Client: A lone glutamate stands out at this site, the only charged side chain on a mostly helical surface. It belongs to the target, a histidine-containing phosphotransfer (HPt) domain-containing protein from Ruminobacter, and the binder is a nanobody.

Target sequence, possibly one domain of the protein: MITDIVNIKYVNEFVSIAGKGPICEGIDMFLNSVEDYLGNCMSYFNKNGFEEAGKELHKIKGAASSIGLTRVSSKAKEIELELLKERDSYALNSRIIELREDILADTKELRNFVMTLSGM

Starting nanobody: EVQLVESGGGLVEAGGSLRLSCVASGLTSSNIVLAWFRQVPGQEREFVSHIEWKDGSTYYADSVKGRFTISRDNAKNAMYLQMNELKPDDTAVYYCAAEEYRFDGAVLSLKPLFWGQGTQVTVSS

Modelled complex:
Amino acid sequence: MITDIVNIKYVNEFVSIAGKGPICEGIDMFLNSVEDYLGNCMSYFNKNGFEEAGKELHKIKGAASSIGLTRVSSKAKEIELELLKERDSYALNSRIIELREDILADTKELRNFVMTLSGM
Amino acid sequence: EVQLVESGGGLVEAGGSLRLSCVASGLTSSNIVLAWFRQVPGQEREFVSHIEWKDGSTYYADSVKGRFTISRDNAKNAMYLQMNELKPDDTAVYYCAAEEYRFDGAVLSLKPLFWGQGTQVTVSS
């Protein structure tokens, strides 16, 4: 369901006030940053730097939320909370892989949704 | 600080035209959207139109499409609202507003709107 992926109300309200430009720029900024955030997270995690790894996920959570990516933001928050509890590294690695896949899919869905909105 | 001053309001007969102006001062970045809102007493402010400062992209509420045109003059830090085919339902106080956005890392944020004092538009039947 798109409503699980994208905060429809938030994106509609944002575009009605500020237009499509800032959100489209936000999608590009997010995609340009995400590989660094995920790479840093895994690097810190592999050194038992769980708080530092969690801060990288916090960056993903904040950036995703700011452009209306609900699923990505929620998953990043869940992983952040688990890192604060020093969770098993097996589960974390697979969840980071899934998060990356969701980021790619969900940003595509958001961009398609924004392009269907009226106004420019 | 940002200051917005509206002008051009007045009384006009239905079917007539008015042109509103908004002069902005204190703008420090190009990450700005300028907008018109309107308010009837006892109701919430209603979005009318906006223009993005960087590239001039425009957007209109459905209720005014085809009748209203927003434009800008970057040299004068001004925007305009040309209102044609006015109806009694367009009677309201019209406000200029400025929306600044920014990126902190990859995080997009909107700052709170700056508002002008408003200009009255009255359309008689």
């Amino acid at each position: 369901m798109i409503t699980d992926i994208v905060n429809i109300k938030y994106v509609n309200e944002f575009v009605s006030i500020a237009g499509k430009g800032p959100i489209c720029e936000g999608i590009d900024m997010f995609l340009n940053s995400v590989e660094d955030y995920l790479g840093n997270c895994m690097s810190y995690f592999n050194k038992n730097g769980f708080e530092e790894a969690g801060k990288e996920l916090h960056k993903i959570k904040g950036a995703a939320s700011s452009i209306g990516l609900t699923r990505v933001s929620s998953k990043a928050k869940e992983i952040e909370l688990e890192l604060l509890k020093e969770r098993d590294s097996y589960a974390l690695n697979s969840r980071i892989i899934e998060l990356r896949e969701d980021i790619l899919a969900d940003t595509k869905e958001l961009r398609n949704f924004v392009m269907t909105l009226s106004g420019m | 600080e940002v200051q917005l001053v509206e002008s051009g309001g007045g009384l006009v007969e239905a079917g007539g035209s008015l042109r509103l102006s908004c002069v902005a001062s204190g703008l420090t970045s190009s990450n700005i959207v300028l907008a018109w809102f309107r308010q009837v007493p006892g109701q919430e402010r209603e979005f009318v139109s906006h223009i993005e400062w960087k590239d001039g992209s425009t957007y209109y509420a459905d209720s005014v499409k085809g009748r209203f045109t927003i434009s800008r003059d970057n040299a004068k830090n001004a925007m305009y609202l040309q209102m044609n085919e006015l109806k009694p339902d367009d009677t309201a106080v019209y406000y200029c507003a400025a929306e600044e956005y920014r990126f902190d890392g990859a995080v997009l944020s909107l700052k709170p709107l700056f508002w002008g004092q408003g200009t009255q538009v009255t359309v008689s039947s």

Consultant: That is the target's Glu25, which forms a salt bridge with the binder's Lys54. Numbering runs sequentially along each chain, without an antibody scheme. Every structure and binding effect here is inferred by computation, and none is observed. Each mutant is built on, and compared with, the best so far, called the working design.

Client: Would you classify binding with His50Trp as increased, decreased or unchanged?

Consultant: Sharply decreased, by prediction. The binder's His50, in CDR2, hydrogen-bonds to the target's backbone at Ser16, Ile17 and Gly19 and rests against Ile17 and Ala18. The mutant cannot be placed reliably on the target. Tryptophan is probably too bulky for a spot so close to the backbone.

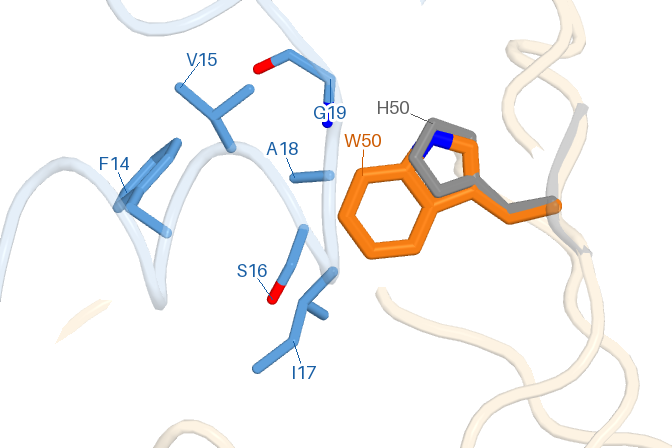
His50Trp overlaid on the earlier pose near target Ser16 to Gly19, with the old side chain gray, the new one orange and target residues blue. Each close-up shows one of several predicted models, with close polar atoms joined by dashes; the description keeps to bonds found in a majority of the models.

Client: Does Ser57Arg/Phe103Tyr make the association less stable?

Consultant: Yes, far less stable in the model. Ser57 in CDR2 only grazes the target's Met120, while Phe103 in CDR3 lies against its Glu25, Gly26 and Met29. No dependable pose emerges, so I can't say whether the long, charged arginine, the added hydroxyl or both are responsible.

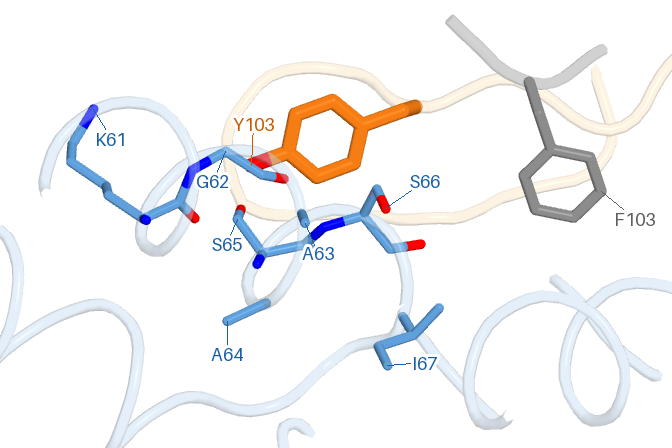
Phe103Tyr overlaid on the earlier pose, with target Lys61 to Ile67.

Client: Is Ala106Val something I'd regret ordering?

Consultant: Probably; predicted binding gets much worse. Ala106 in CDR3 sits just within reach of the target's Met29, Phe30, Ser33, Tyr37, Ala63 and Ser66. That could pass for a hollow waiting to be filled, but valine leaves the binding pose uncertain. I infer there is little room for a branched side chain.

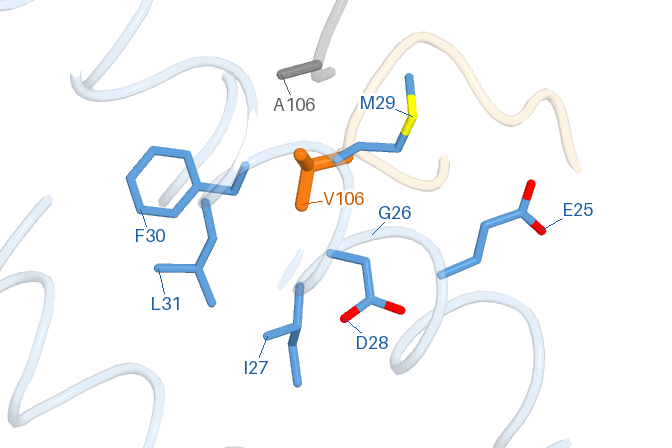
Ala106Val overlaid on the earlier pose, with target Glu25 to Leu31.

Client: With Tyr59Arg/Glu99Ile, would the binder hold on more firmly?

Consultant: Yes, much more firmly, the prediction says, and this becomes the working design. In CDR2, Tyr59 leans on the target's Ser16, Ser118 and Gly119; arginine keeps only Ser16, adding a hydrogen bond to its backbone. In CDR3, both Glu99 and its replacement touch the target's Ile17. Isoleucine plausibly suits that greasy neighbor better than a carboxylate does, but the mutations arrive together, so neither gets sole credit.

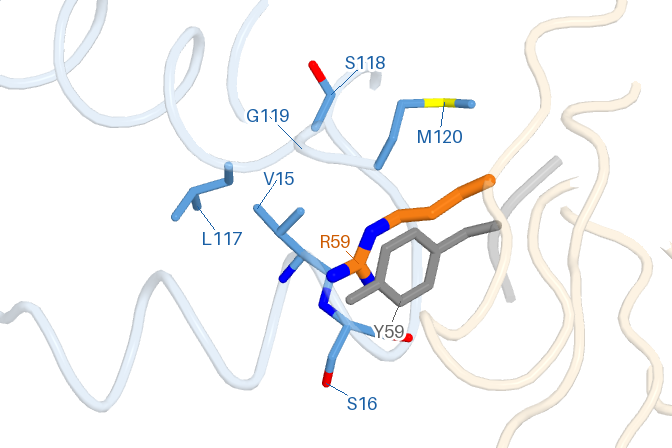
Tyr59Arg with target Ser16, Ser118, Gly119 and Met120.

Client: If the working design acquires Ala106Gly, which way does binding move?

Consultant: Probably nowhere; the prediction stays flat, so alanine remains. Glycine keeps only faint contact with the target's Ala63 and Ser66, and the neighboring binder residue, Val107, slips off Ala63. The alanine methyl seems to fit without contributing much.

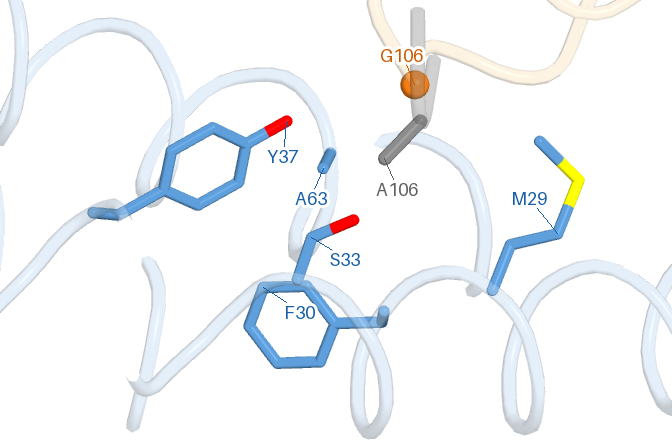
Ala106Gly with target Met29, Phe30, Ser33, Tyr37 and Ala63.

Client: What does Ala106Lys do to affinity?

Consultant: It lowers predicted affinity steeply. Alanine's light contacts give way to a complex with no trustworthy arrangement. Lysine brings length and charge to a spot lined partly by the target's Met29 and Phe30. Taken with valine and glycine, it suggests that this position must stay small.

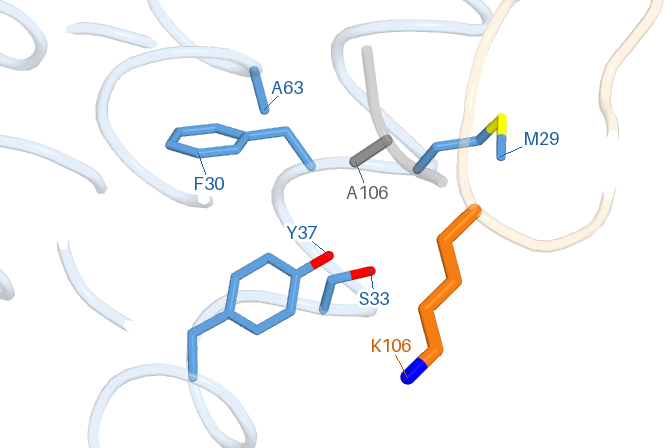
Ala106Lys overlaid on the earlier pose, with target Met29, Phe30, Ser33, Tyr37 and Ala63.

Client: How would you classify the effect of Arg59Gly?

Consultant: Predicted binding is increased, and the working design takes on Gly59. Arginine's hydrogen bond and packing with the target's Ser16 disappear, and glycine merely brushes Gly119 and Met120. The binder's His50 also loses its bond to Ile17 and its contact with Ala18. In exchange, the binder's Phe47 meets Met120 and its Leu113 meets Ile17. Removing the side chain may let the surfaces settle into a better fit.

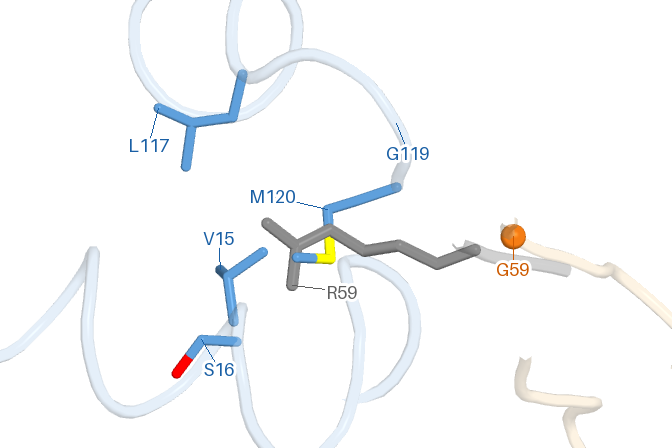
Arg59Gly with target Ser16, Gly119 and Met120.

Client: Does Val107Leu destabilize the association?

Consultant: No, modelled stability is about the same, and valine stays. This CDR3 residue covers the target's Gly62 and Ala63, whereas leucine touches only Gly62. Meanwhile the binder's Ala106 gains contact with Phe30 and a backbone hydrogen bond to Tyr37. The losses and gains may cancel.

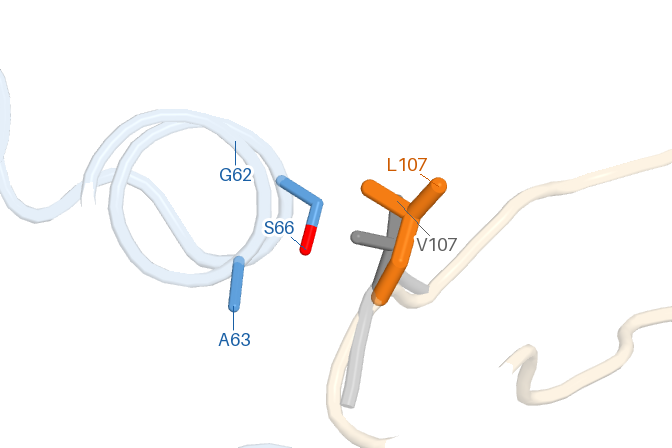
Val107Leu with target Gly62, Ala63 and Ser66.

Client: Would I regret ordering Tyr101Phe/Leu110Phe?

Consultant: Probably; binding is expected to be far worse. Both are in CDR3. In the working design, Tyr101 rests on the target's Pro22 and hydrogen-bonds to Glu25; phenylalanine, lacking the hydroxyl, keeps just Pro22. Leu110 touches the target's Phe14 and Ala18, but Phe110 keeps just Phe14, and the binder's Leu108 comes away from Ile23. Either the missing bond or the disturbed packing could matter, and this pair can't separate them.

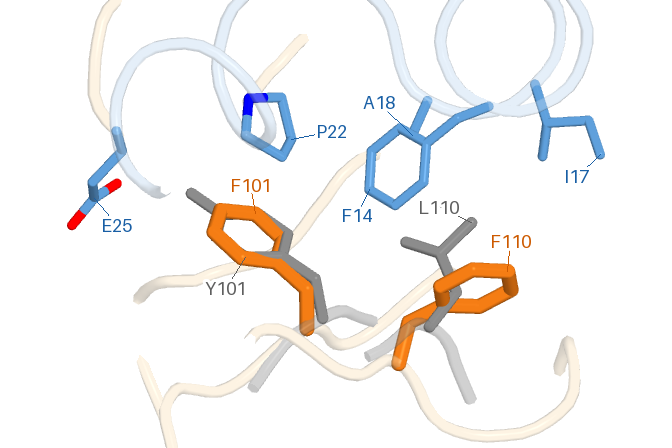
Tyr101Phe/Leu110Phe with target Phe14, Ala18, Pro22 and Glu25.

Client: Would Ile99Asn give the binder a firmer hold?

Consultant: No, the computed hold is weaker. Isoleucine nestles against the target's Ile17, while asparagine hardly reaches Ile17 or Ala18. New contacts from the binder's His50 to Met120 and its Leu110 to Ile17 don't compensate. This single mutation supports the idea that position 99 needs a hydrophobic side chain.

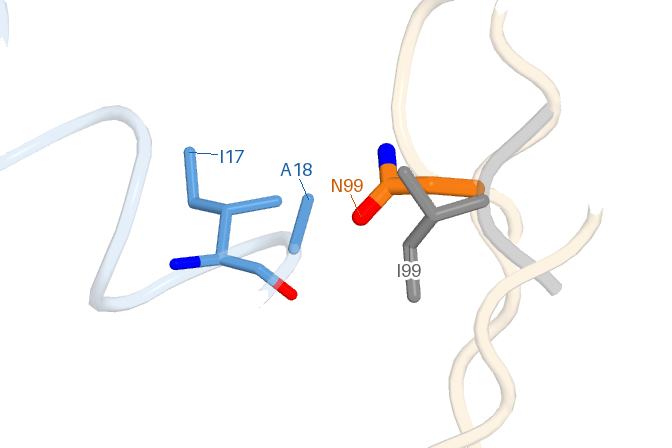
Ile99Asn with target Ile17 and Ala18.

Client: Suppose the working design picks up Val107Tyr. Where does binding go?

Consultant: Most likely nowhere; it is predicted to stay level, so valine is kept. Tyrosine holds on to the target's Gly62 and trades Ala63 for Ser66. The binder's Ala106 gains the same Phe30 and Tyr37 contacts as with leucine, and its His50 reaches Met120. Position 107 apparently has room for bulk but earns nothing from it.

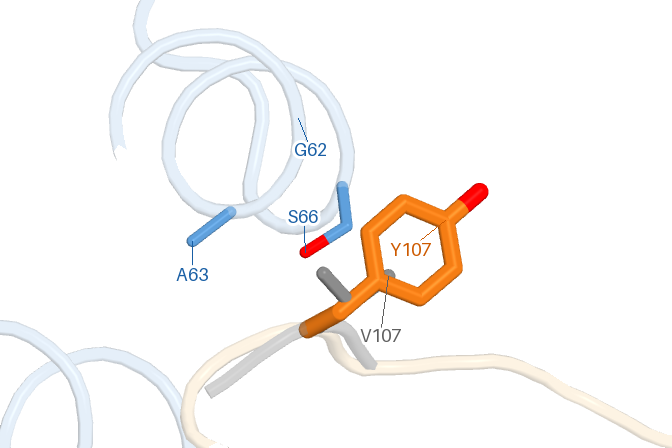
Val107Tyr with target Gly62, Ala63 and Ser66.

Client: What happens to affinity with Gly59Leu?

Consultant: Predicted affinity falls. Where glycine skims the target's Gly119 and Met120, leucine presses on Ser118. The binder's Glu52 gains a hydrogen bond to the backbone of Gly21 and escapes the like charge of Glu25. Those changes look helpful, so the contacts don't explain the drop. Still, glycine now outperforms both arginine and leucine, suggesting that bulk is unwelcome here.

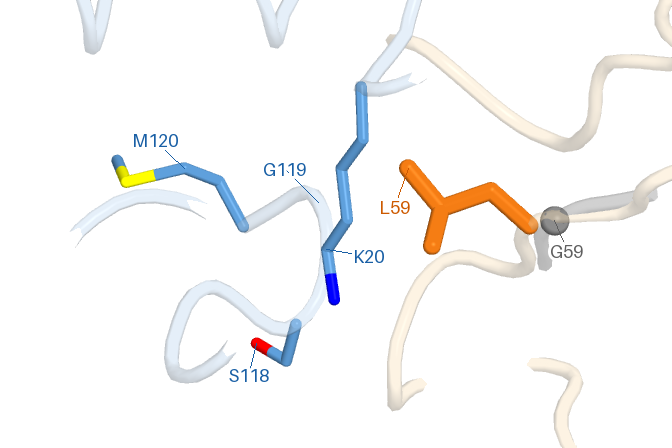
Gly59Leu with target Ser118, Gly119 and Met120.

Client: Is binding increased, decreased or unchanged by Leu113Met?

Consultant: Essentially unchanged in the prediction, and the mutation isn't kept. Leucine and methionine at this CDR3 position both lie against the target's Ile17, which the binder's Leu110 now touches too. One flexible hydrophobic side chain seems to stand in for another.

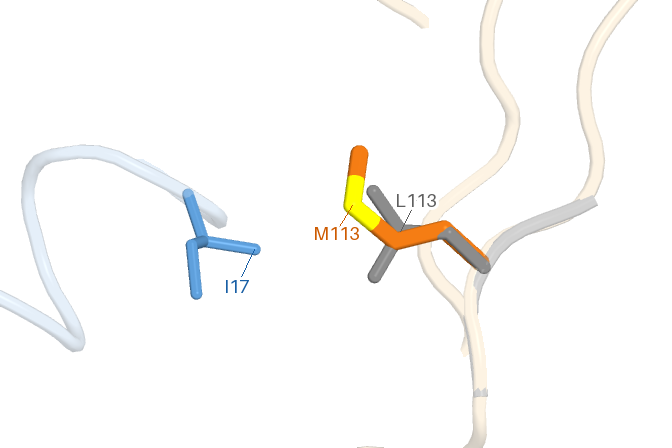
Leu113Met with target Ile17.

Client: Is the association less stable with Phe103Tyr/Leu110Met?

Consultant: Yes, computed stability drops a long way. Tyr103 keeps the target's Glu25 and Met29, gives up Gly26, reaches Pro22, and hydrogen-bonds to Glu25 and the Pro22 backbone. Met110 keeps Phe14 but loses Ala18. The binder's Glu52 also moves clear of Glu25. Extra hydrogen bonds evidently guarantee nothing, perhaps because close packing is lost. Both mutants containing Tyr103 fare badly, though neither isolates it.

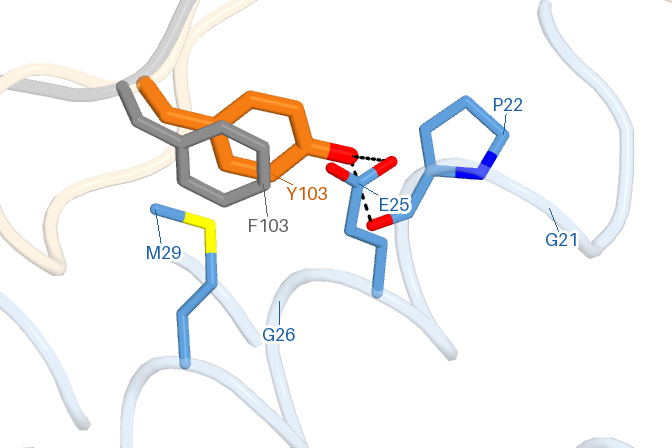
Phe103Tyr with target Pro22, Glu25, Gly26 and Met29.

Client: Is Leu113Ile an order I'd regret?

Consultant: No, it improves predicted binding and joins the working design. Isoleucine touches the target's Ile17 just as leucine does, so the contacts alone don't account for the gain. Since methionine makes no difference, shape may be the reason: branching next to the backbone could steady the loop or fit Ile17 more snugly.

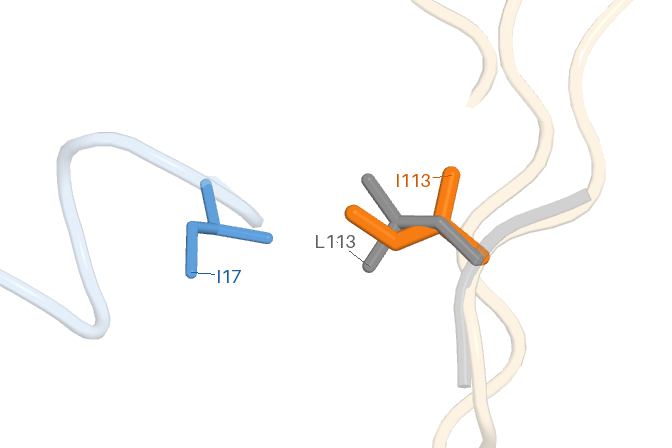
Leu113Ile with target Ile17.

Client: Would Leu110Phe by itself make the binder grip more firmly?

Consultant: No, less firmly in the model. The ring retains leucine's contacts with the target's Phe14 and Ala18, but the binder's Leu108 again loses Ile23, and its Tyr60 loses a backbone hydrogen bond with Gly119. The binder's Glu52 bonds to the Gly21 backbone and leaves Glu25, without rescuing the result. I suspect the larger ring nudges its neighbors out of place.

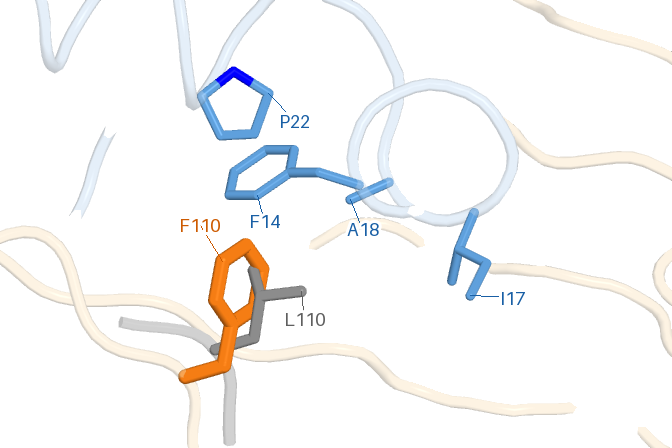
Leu110Phe with target Phe14, Ile17, Ala18 and Pro22.

Client: If the working design acquires Thr58Leu, which direction does binding take?

Consultant: Probably neither; the prediction is flat, and threonine stays. In the working design this CDR2 residue makes only glancing contact with the target's Met120, and leucine does the same. Its side chain appears too peripheral to matter much.

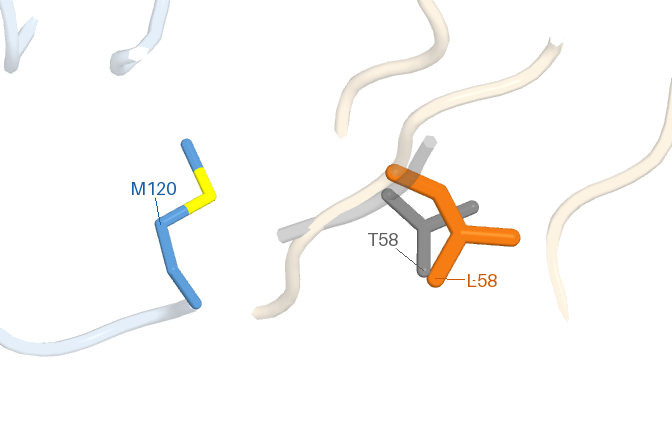
Thr58Leu with target Met120.

Client: Which design comes out best overall?

Consultant: The one carrying Tyr59Gly/Glu99Ile/Leu113Ile relative to the start. It is predicted to bind far better than the starting nanobody, and its interface is modelled with confidence.

Final sequence: EVQLVESGGGLVEAGGSLRLSCVASGLTSSNIVLAWFRQVPGQEREFVSHIEWKDGSTGYADSVKGRFTISRDNAKNAMYLQMNELKPDDTAVYYCAAIEYRFDGAVLSLKPIFWGQGTQVTVSS

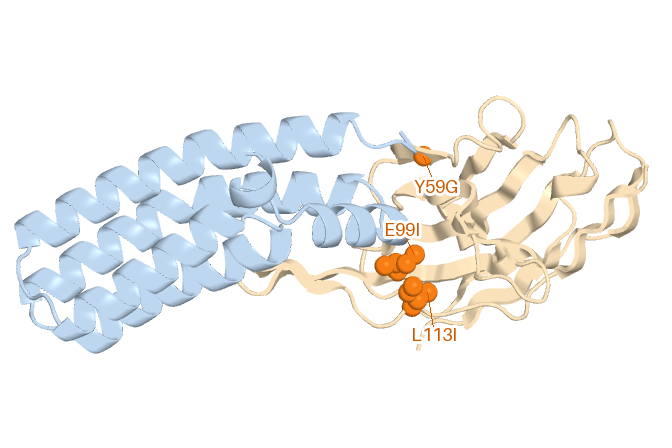
The whole final complex, with the target pale blue, the binder pale orange and side chains that differ from the start as orange spheres.

Client: So what does this target want from a binder?

Consultant: The predictions favor closely fitted hydrophobic side chains, mostly from CDR3. The target's Ile17 is best served by isoleucine at binder positions 99 and 113. Leucine at 110 suits Phe14 and Ala18, beside Leu108, which reaches Phe14, Pro22, Ile23 and Ile67 and bonds through its backbone to Ser66. Phe103 covers Glu25, Gly26 and Met29. The target's glutamate has polar partners in Tyr101 and Lys54, although the separate contributions of those two, Phe103 and Leu108 remain untested.

Elsewhere the predictions favor small residues: glycine at binder position 59, next to Tyr60 and its backbone bond with the target's Gly119, and alanine or glycine at 106. Positions 58 and 107 tolerate the replacements tried. They argue against tryptophan in place of His50, bulk at 59 or 106, polar asparagine at 99 and phenylalanine at 110, and they give reason for caution with tyrosine at 103.